The target is an AlpA family phage regulatory protein from Comamonadaceae.

Target sequence: MDAPNRSQATPQRALFTYAEVAHICGFSRSQLFALVRRKKFPAPAVRLGTRFTRWSSVDVDAWLADPQGWIDRNAPTTQGAA

Starting nanobody, numbered sequentially along the chain: QVQLVESGGGLVQAGGSLRLSCAASRSTLRIVIMGWYRQAPGKQRELVADISIGGSTNYADSVKGRFTIARDNAKNTAYLQMNSLKPEDTAVYYCNAVLLGGTYESLWGQGTQVTVSS

Co-folded model of the target and the binder:
């Protein structure tokens, strides 16, 4: 009947700001920064100086699916760890 | 597909309280944020409060200290406790859910009228 925004659910990668990622994951801003530095959270997909930093929704979702598993696969070891 | 079932609105005297509920049905996608926006006649829809899957909360300045948002992950339900209500809180309140499954999707409830009489 109506043509609402239901088709807007078509998959599309989004870029999240620092504040959006912190909110989604329940981090303080300092915690997010520390986790990225320690390789316990995905690095920004886009970084243009200090004012423009963005995370991929795909990377954030992968982390949210299994945070400890993501950390085990990516923190100071080579890729491929289960 | 996710459906949002809202409840809890109504008419209340200034200084009173109401509790809104928003339950998300059948979800295979991760609901990363749940919350409420409100819209009064002639005004733009504005964020009231939201809460993330990680437990982080945001509140509009106008409701801080009076409203509390909470989330029950087992029931995929959010609750907005509205205390010390004022006539200026009168609006239609819309539940919002943000879903992530590698992509981004925003879903809205049908809205619940809250009316605060002086």
């Amino acid at each position: 009947m109506d043509a609402p925004n239901r088709s807007q659910a078509t998959p599309q990668r989004a870029l999240f700001t620092y504040a959006e990622v912190a909110h989604i994951c329940g981090f303080s801003r300092s915690q997010l920064f520390a986790l990225v530095r320690r390789k316990k959270f995905p690095a920004p997909a886009v970084r243009l100086g200090t004012r423009f930093t963005r995370w991929s929704s795909v990377d954030v979702d992968a982390w949210l699916a299994d945070p400890q598993g993501w950390i085990d696969r990516n923190a100071p070891t080579t890729q491929g760890a289960a | 597909q996710v459906q949002l079932v809202e409840s809890g609105g109504g008419l209340v005297q200034a200084g009173g309280s109401l509790r809104l509920s928003c339950a998300a049905s059948r979800s295979t996608l991760r609901i990363v944020i749940m919350g409420w926006y409100r819209q009064a006649p002639g005004k733009q829809r504005e964020l009231v409060a939201d809460i993330s899957i990680g437990g982080s909360t945001n509140y509009a300045d106008s409701v801080k200290g009076r409203f509390t948002i909470a989330r029950d992950n087992a029931k995929n339900t959010a609750y907005l406790q509205m205390n010390s209500l004022k006539p200026e809180d009168t609006a239609v309140y819309y539940c919002n859910a943000v879903l992530l499954g590698g992509t981004y999707e925003s879903l809205w409830g049908q809205g619940t009228q809250v009316t605060v009489s002086s």

All structures and outcomes here are computational predictions, and none has been checked by experiment.

## Design 1: G54A and T103L

G54A in CDR2 and T103L in CDR3 together outperform the starting nanobody in silico. A54 trades glycine's backbone hydrogen bond with target I24 for contact with C25, while L103 lies against target Q12 and A14 instead of P11 and Q12. The binder moves, adding backbone hydrogen bonds from its G102 to target V58 and from its Y104 to target R13. Added nonpolar surface may help, though neither mutation can be credited alone. This becomes the parent sequence.

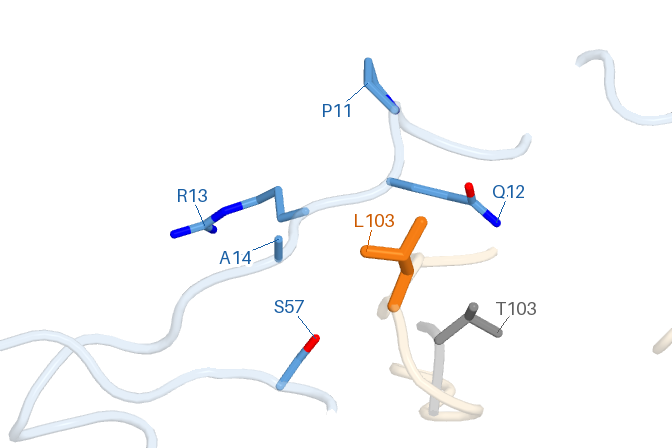
T103L near target P11, Q12 and A14, with the old side chain gray, the new one orange and target residues blue. In every panel, a dashed line is a polar contact in that particular model; the description keeps to bonds found in a majority of the models.

## Design 2: I53Y

I53Y in CDR2 is predicted to be strongly deleterious. I53 only grazes target I24, yet the tyrosine variant cannot be placed reliably on the target. The ring may be too bulky for this loop, but the contacts do not explain the loss.

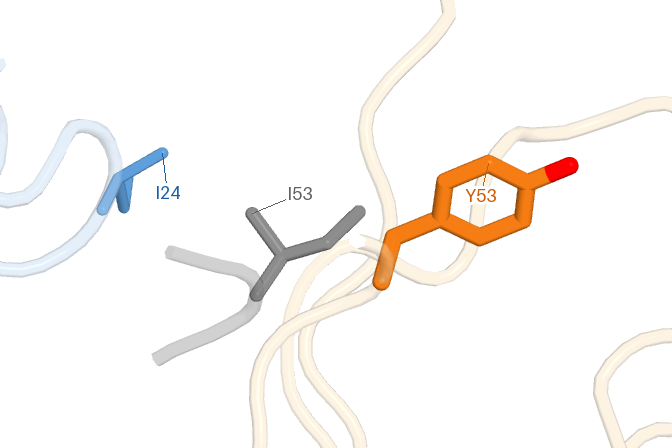
I53Y beside target I24.

## Design 3: S52T and E105D

With S52T in CDR2 and E105D in CDR3, predicted binding is sharply reduced, and no dependable complex emerges. In the parent, S52 hydrogen-bonds to the backbone of target H23 and I24, and E105 rests against target Q12. Threonine's extra methyl could crowd the first site, or the shorter aspartate could fall short of the second.

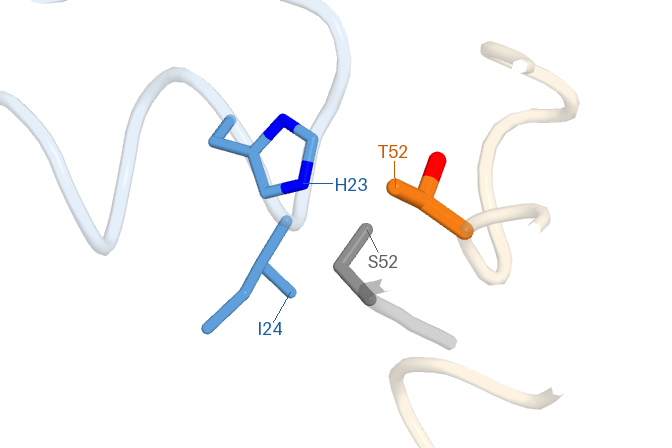
S52T with target H23 and I24.

## Design 4: Y104L

Y104L in CDR3 underperforms badly in silico. The tyrosine hydrogen-bonds with target R13 and lies against R13 and F16, whereas the leucine variant has no convincing binding mode. Leucine keeps the hydrophobicity but lacks the flat ring and hydroxyl, which may be what this surface needs.

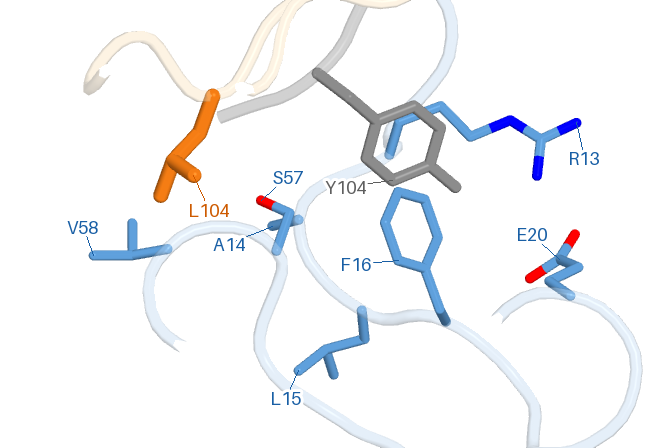
Y104L among target residues including R13 and F16.

## Design 5: G102P

Predicted binding is greatly reduced by G102P in CDR3. The glycine backbone hydrogen-bonds to target S57, V58 and D61, and proline keeps only the S57 bond, plausibly because it is rigid and has no amide hydrogen. The binder resettles with new contacts through L100 and Y104, but its R30 loses the salt bridge to target D61 and its contacts with L64 and A65.

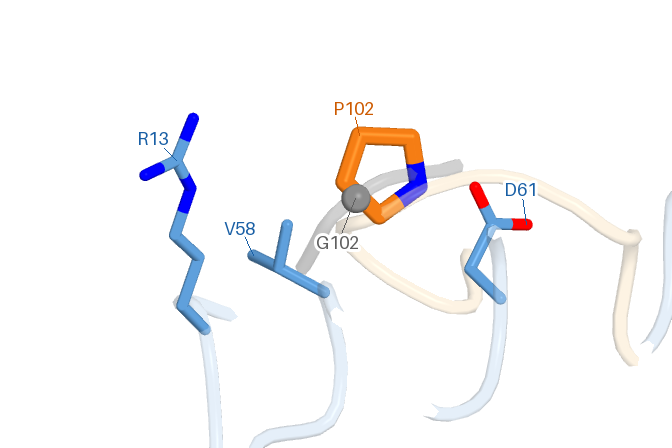
G102P near target R13, V58 and D61.

## Design 6: D50E and I53E

The CDR2 pair D50E and I53E is predicted to be highly deleterious, leaving the binder's placement uncertain. D50 normally hydrogen-bonds to target H23, and a longer acid may overshoot it. I53E also puts a charge near the nonpolar target I24, so either mutation could be responsible.

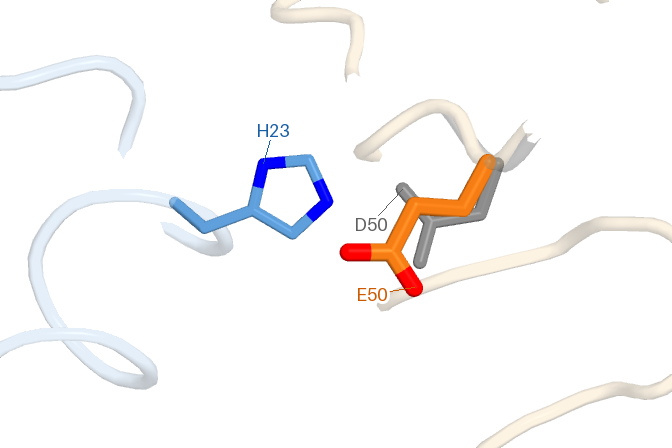
D50E beside target H23, with the variant overlaid on the parent's pose.

## Design 7: R30M

R30M in CDR1 underperforms the parent sequence in silico. Arginine forms a salt bridge with target D61 and lies along L64 and A65. Methionine retains only the L64 contact, suggesting that a long nonpolar chain does just part of the job. Binder S52 also loses its bond to the target I24 backbone, and binder E105 leaves target Q12.

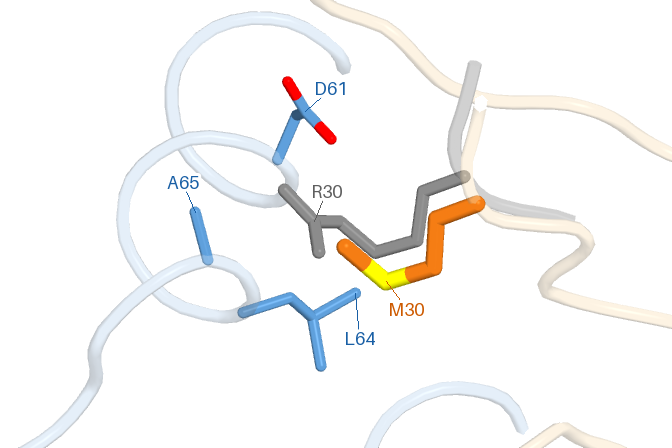
R30M with target D61, L64 and A65.

## Design 8: G101V

With G101V in CDR3, predicted binding is improved. Glycine hardly reaches target D61, while valine sits against both V58 and D61, probably filling unused space on that helix. The binder repositions, so that the backbones of its L99 and L100 hydrogen-bond to target Q12, and L100 also bonds to S57. In exchange, binder G102 gives up its bonds to target S57 and V58, and binder L103 no longer rests on Q12. G101V joins G54A and T103L in the parent sequence.

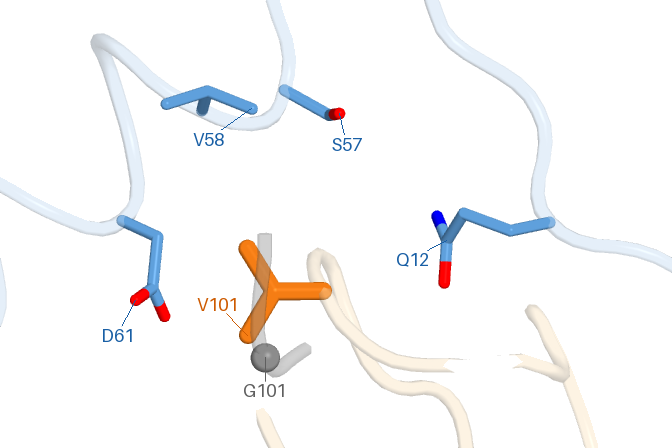
G101V near target Q12, S57, V58 and D61.

## Design 9: V32L

V32L in CDR1 is predicted to be severely deleterious. Valine touches target I24, and leucine reaches F16 as well. However, the binder is displaced: its L100 loses target F16, and its L99 and L100 lose their bonds to Q12. The larger side chain may compete with CDR3 for the same space.

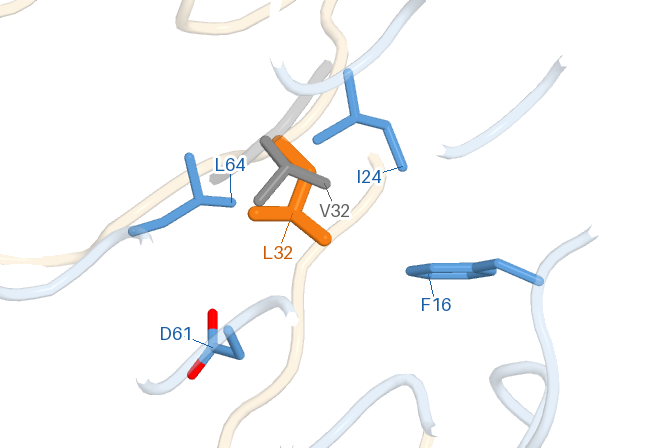
V32L with target F16, I24, D61 and L64.

## Design 10: D50I

D50I in CDR2 underperforms by a wide margin in silico and yields no trustworthy complex. Isoleucine cannot reproduce aspartate's hydrogen bond to target H23, which suggests that this histidine needs a polar partner here.

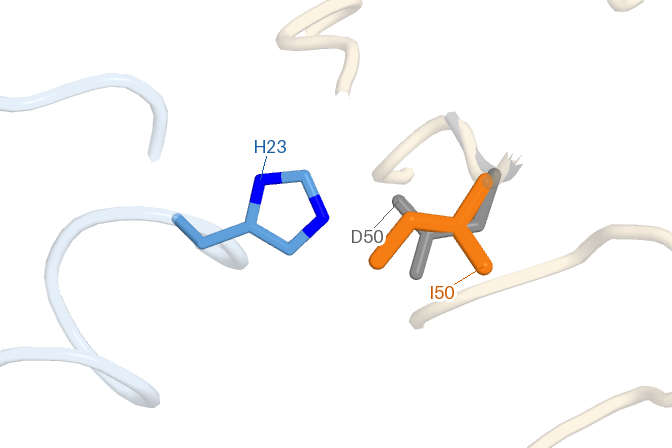
D50I beside target H23, overlaid on the parent's pose.

## Design 11: R30N

Predicted binding is much reduced with R30N. Short, neutral asparagine only skims target D61 and L64, apparently supplying neither arginine's charge nor its reach. As the binder moves, its G102, L103 and Y104 pick up contacts, but its L99 and L100 lose their backbone hydrogen bonds to the target.

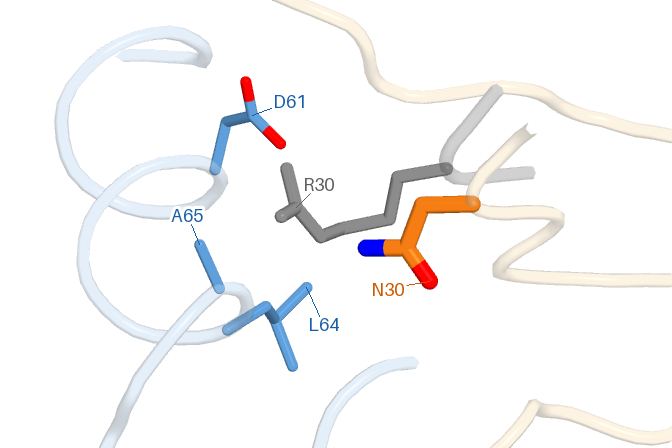
R30N with target D61, L64 and A65.

## Design 12: R30Y and L100F

Combining R30Y in CDR1 with L100F in CDR3 is predicted to be very deleterious, and the docking becomes unreliable. Tyrosine cannot form the salt bridge to target D61. Phenylalanine, meanwhile, may be too large for leucine's place among target F16, S57, V60 and D61. The two effects cannot be separated.

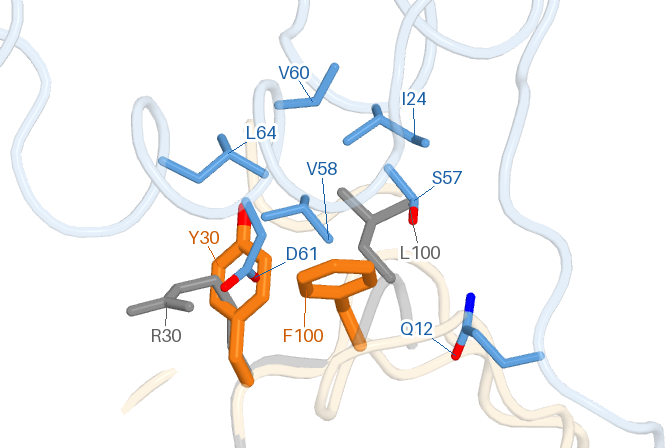
R30Y and L100F, overlaid on the parent's pose, near target S57, V60, D61 and L64.

## Design 13: E105Y

E105Y in CDR3 heavily underperforms in silico. In the current parent, glutamate forms a salt bridge with target R13, touches Q12 and pairs backbone to backbone with T10. Tyrosine instead contacts the distant target T78 in an altered arrangement, and binder S52, L99 and L100 lose hydrogen bonds. The negative charge probably helps hold CDR3 in place.

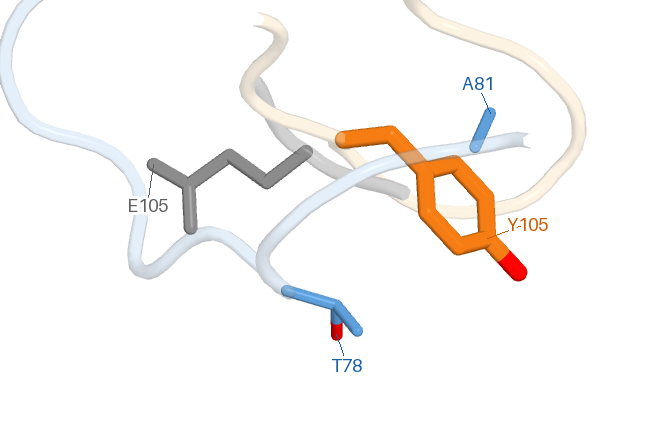
E105Y near target T78 and A81, with the parent overlaid on the new pose.

## Design 14: D50L and Y104N

D50L in CDR2 with Y104N in CDR3 leaves predicted binding drastically reduced, with no credible placement. Leucine cannot hydrogen-bond to target H23, and asparagine offers less surface than Y104, which now lies on target A9 and T10. The loss of D50 might suffice, as with D50I, but this pair cannot show that.

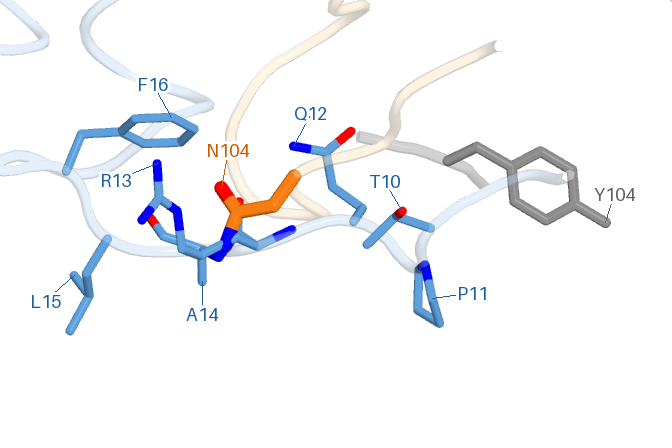
Y104N along target T10 to F16, overlaid on the parent's pose.

## Design 15: L100F and L103V

The CDR3 mutations L100F and L103V are jointly predicted to be strongly deleterious. The parent's L100 is lodged among target F16, S57, V60 and D61, and its L103 pairs with the Q12 backbone. Neither replacement keeps a consistent contact, and binder L99 and V101 lose theirs as the binder moves. Crowding by phenylalanine would fit both L100F designs, but it is never tested alone.

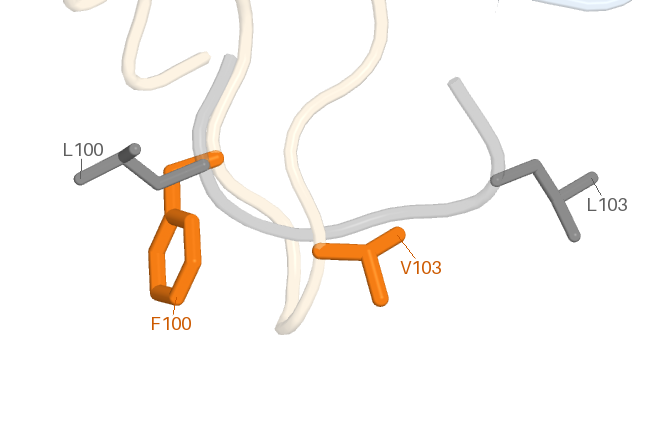
L100F and L103V, with the parent overlaid on the new pose and no target residue close enough to draw.

## Design 16: S56G

S56G in CDR2 reduces predicted binding. Serine hydrogen-bonds to target H23 and rests against it, while glycine makes only marginal contact. With no other contact changes apparent, the missing hydroxyl is a likely cause.

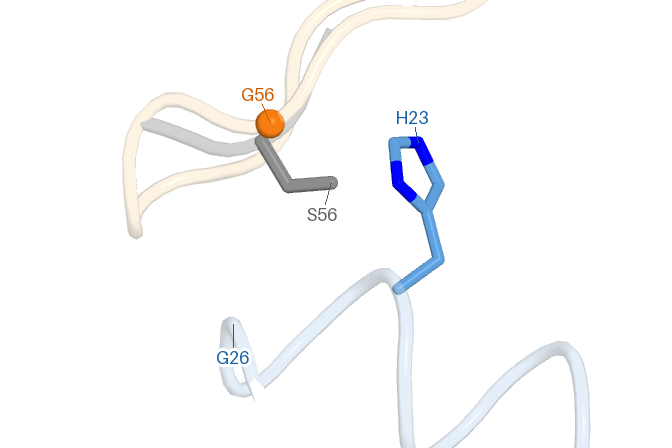
S56G near target H23 and G26.

## Design 17: L100I

L100I underperforms the parent sequence in silico. Isoleucine still touches target F16, S57, V60 and D61, but the backbone bonds to Q12 and S57 disappear. Binder L99 and L103 also lose their bonds to target Q12, although binder E105 gains contact with T10. Branching closer to the backbone may disturb the loop's shape.

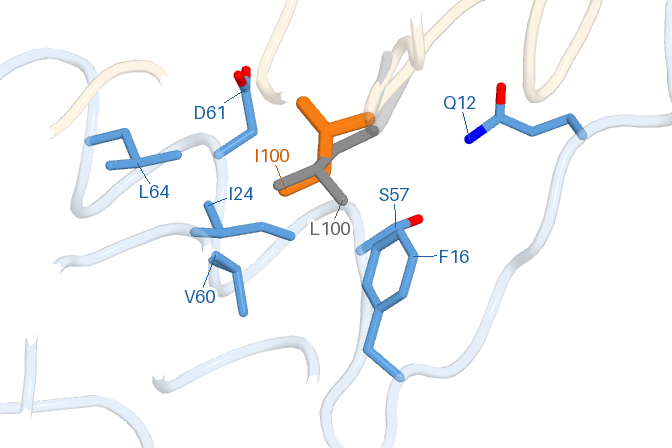
L100I surrounded by target Q12, F16, S57, V60 and D61.

## Design 18: R30E

R30E is predicted to be highly deleterious. The salt bridge to target D61 and the contacts with L64 and A65 vanish, and the nanobody binds in a different orientation in the model. Repulsion between the new glutamate and D61 is a reasonable explanation.

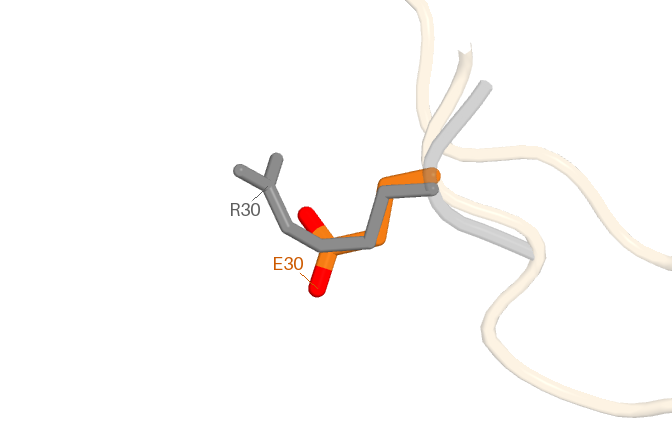
R30E, with the parent overlaid on the new pose and no target residue near enough to show.

## What the predictions favor

Design 8, carrying G54A, G101V and T103L, is the best overall. It far outperforms the starting nanobody in silico, though its modelled interface is only moderately confident.

Final sequence: QVQLVESGGGLVQAGGSLRLSCAASRSTLRIVIMGWYRQAPGKQRELVADISIAGSTNYADSVKGRFTIARDNAKNTAYLQMNSLKPEDTAVYYCNAVLLVGLYESLWGQGTQVTVSS

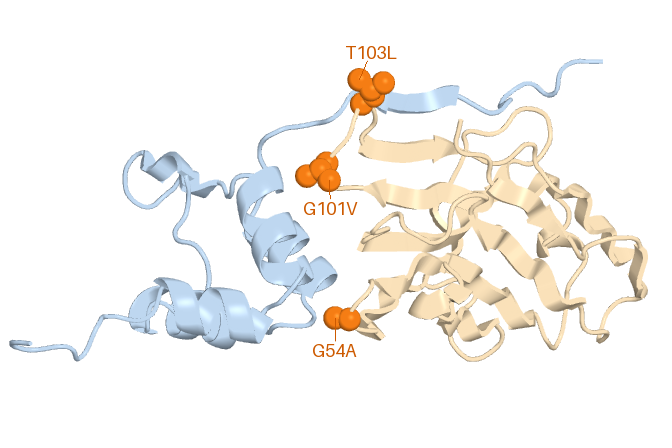
The final complex, with the target pale blue, the binder pale orange and the side chains that differ from the start as orange spheres.

Around target H23 and I24, the predictions favor short polar side chains at binder D50, S52, S56 and N58, all hydrogen-bonded to H23. Compact nonpolar residues sit alongside, with binder V32 and I33 against target I24 and binder A54 against C25.

On the target helix from S57 to A65, they favor a long, positive side chain at binder position 30 to pair with D61, leucine at 100 to reach target F16 and V60, and valine at 101 to cover target V58. Along the target's N-terminal stretch, they favor backbone hydrogen bonding from CDR3 to T10 and Q12, tyrosine at binder position 104, and glutamate at 105 facing target R13.

The changes to avoid are removing or reversing the binder's charges at 30 and 105, stripping the polar groups at 50 and 56, adding bulk at 32 or 53, and swapping leucine for isoleucine at 100. Proline at 102 and leucine at 104 are also disfavored, though both are tested only before G101V rearranges the CDR3 contacts.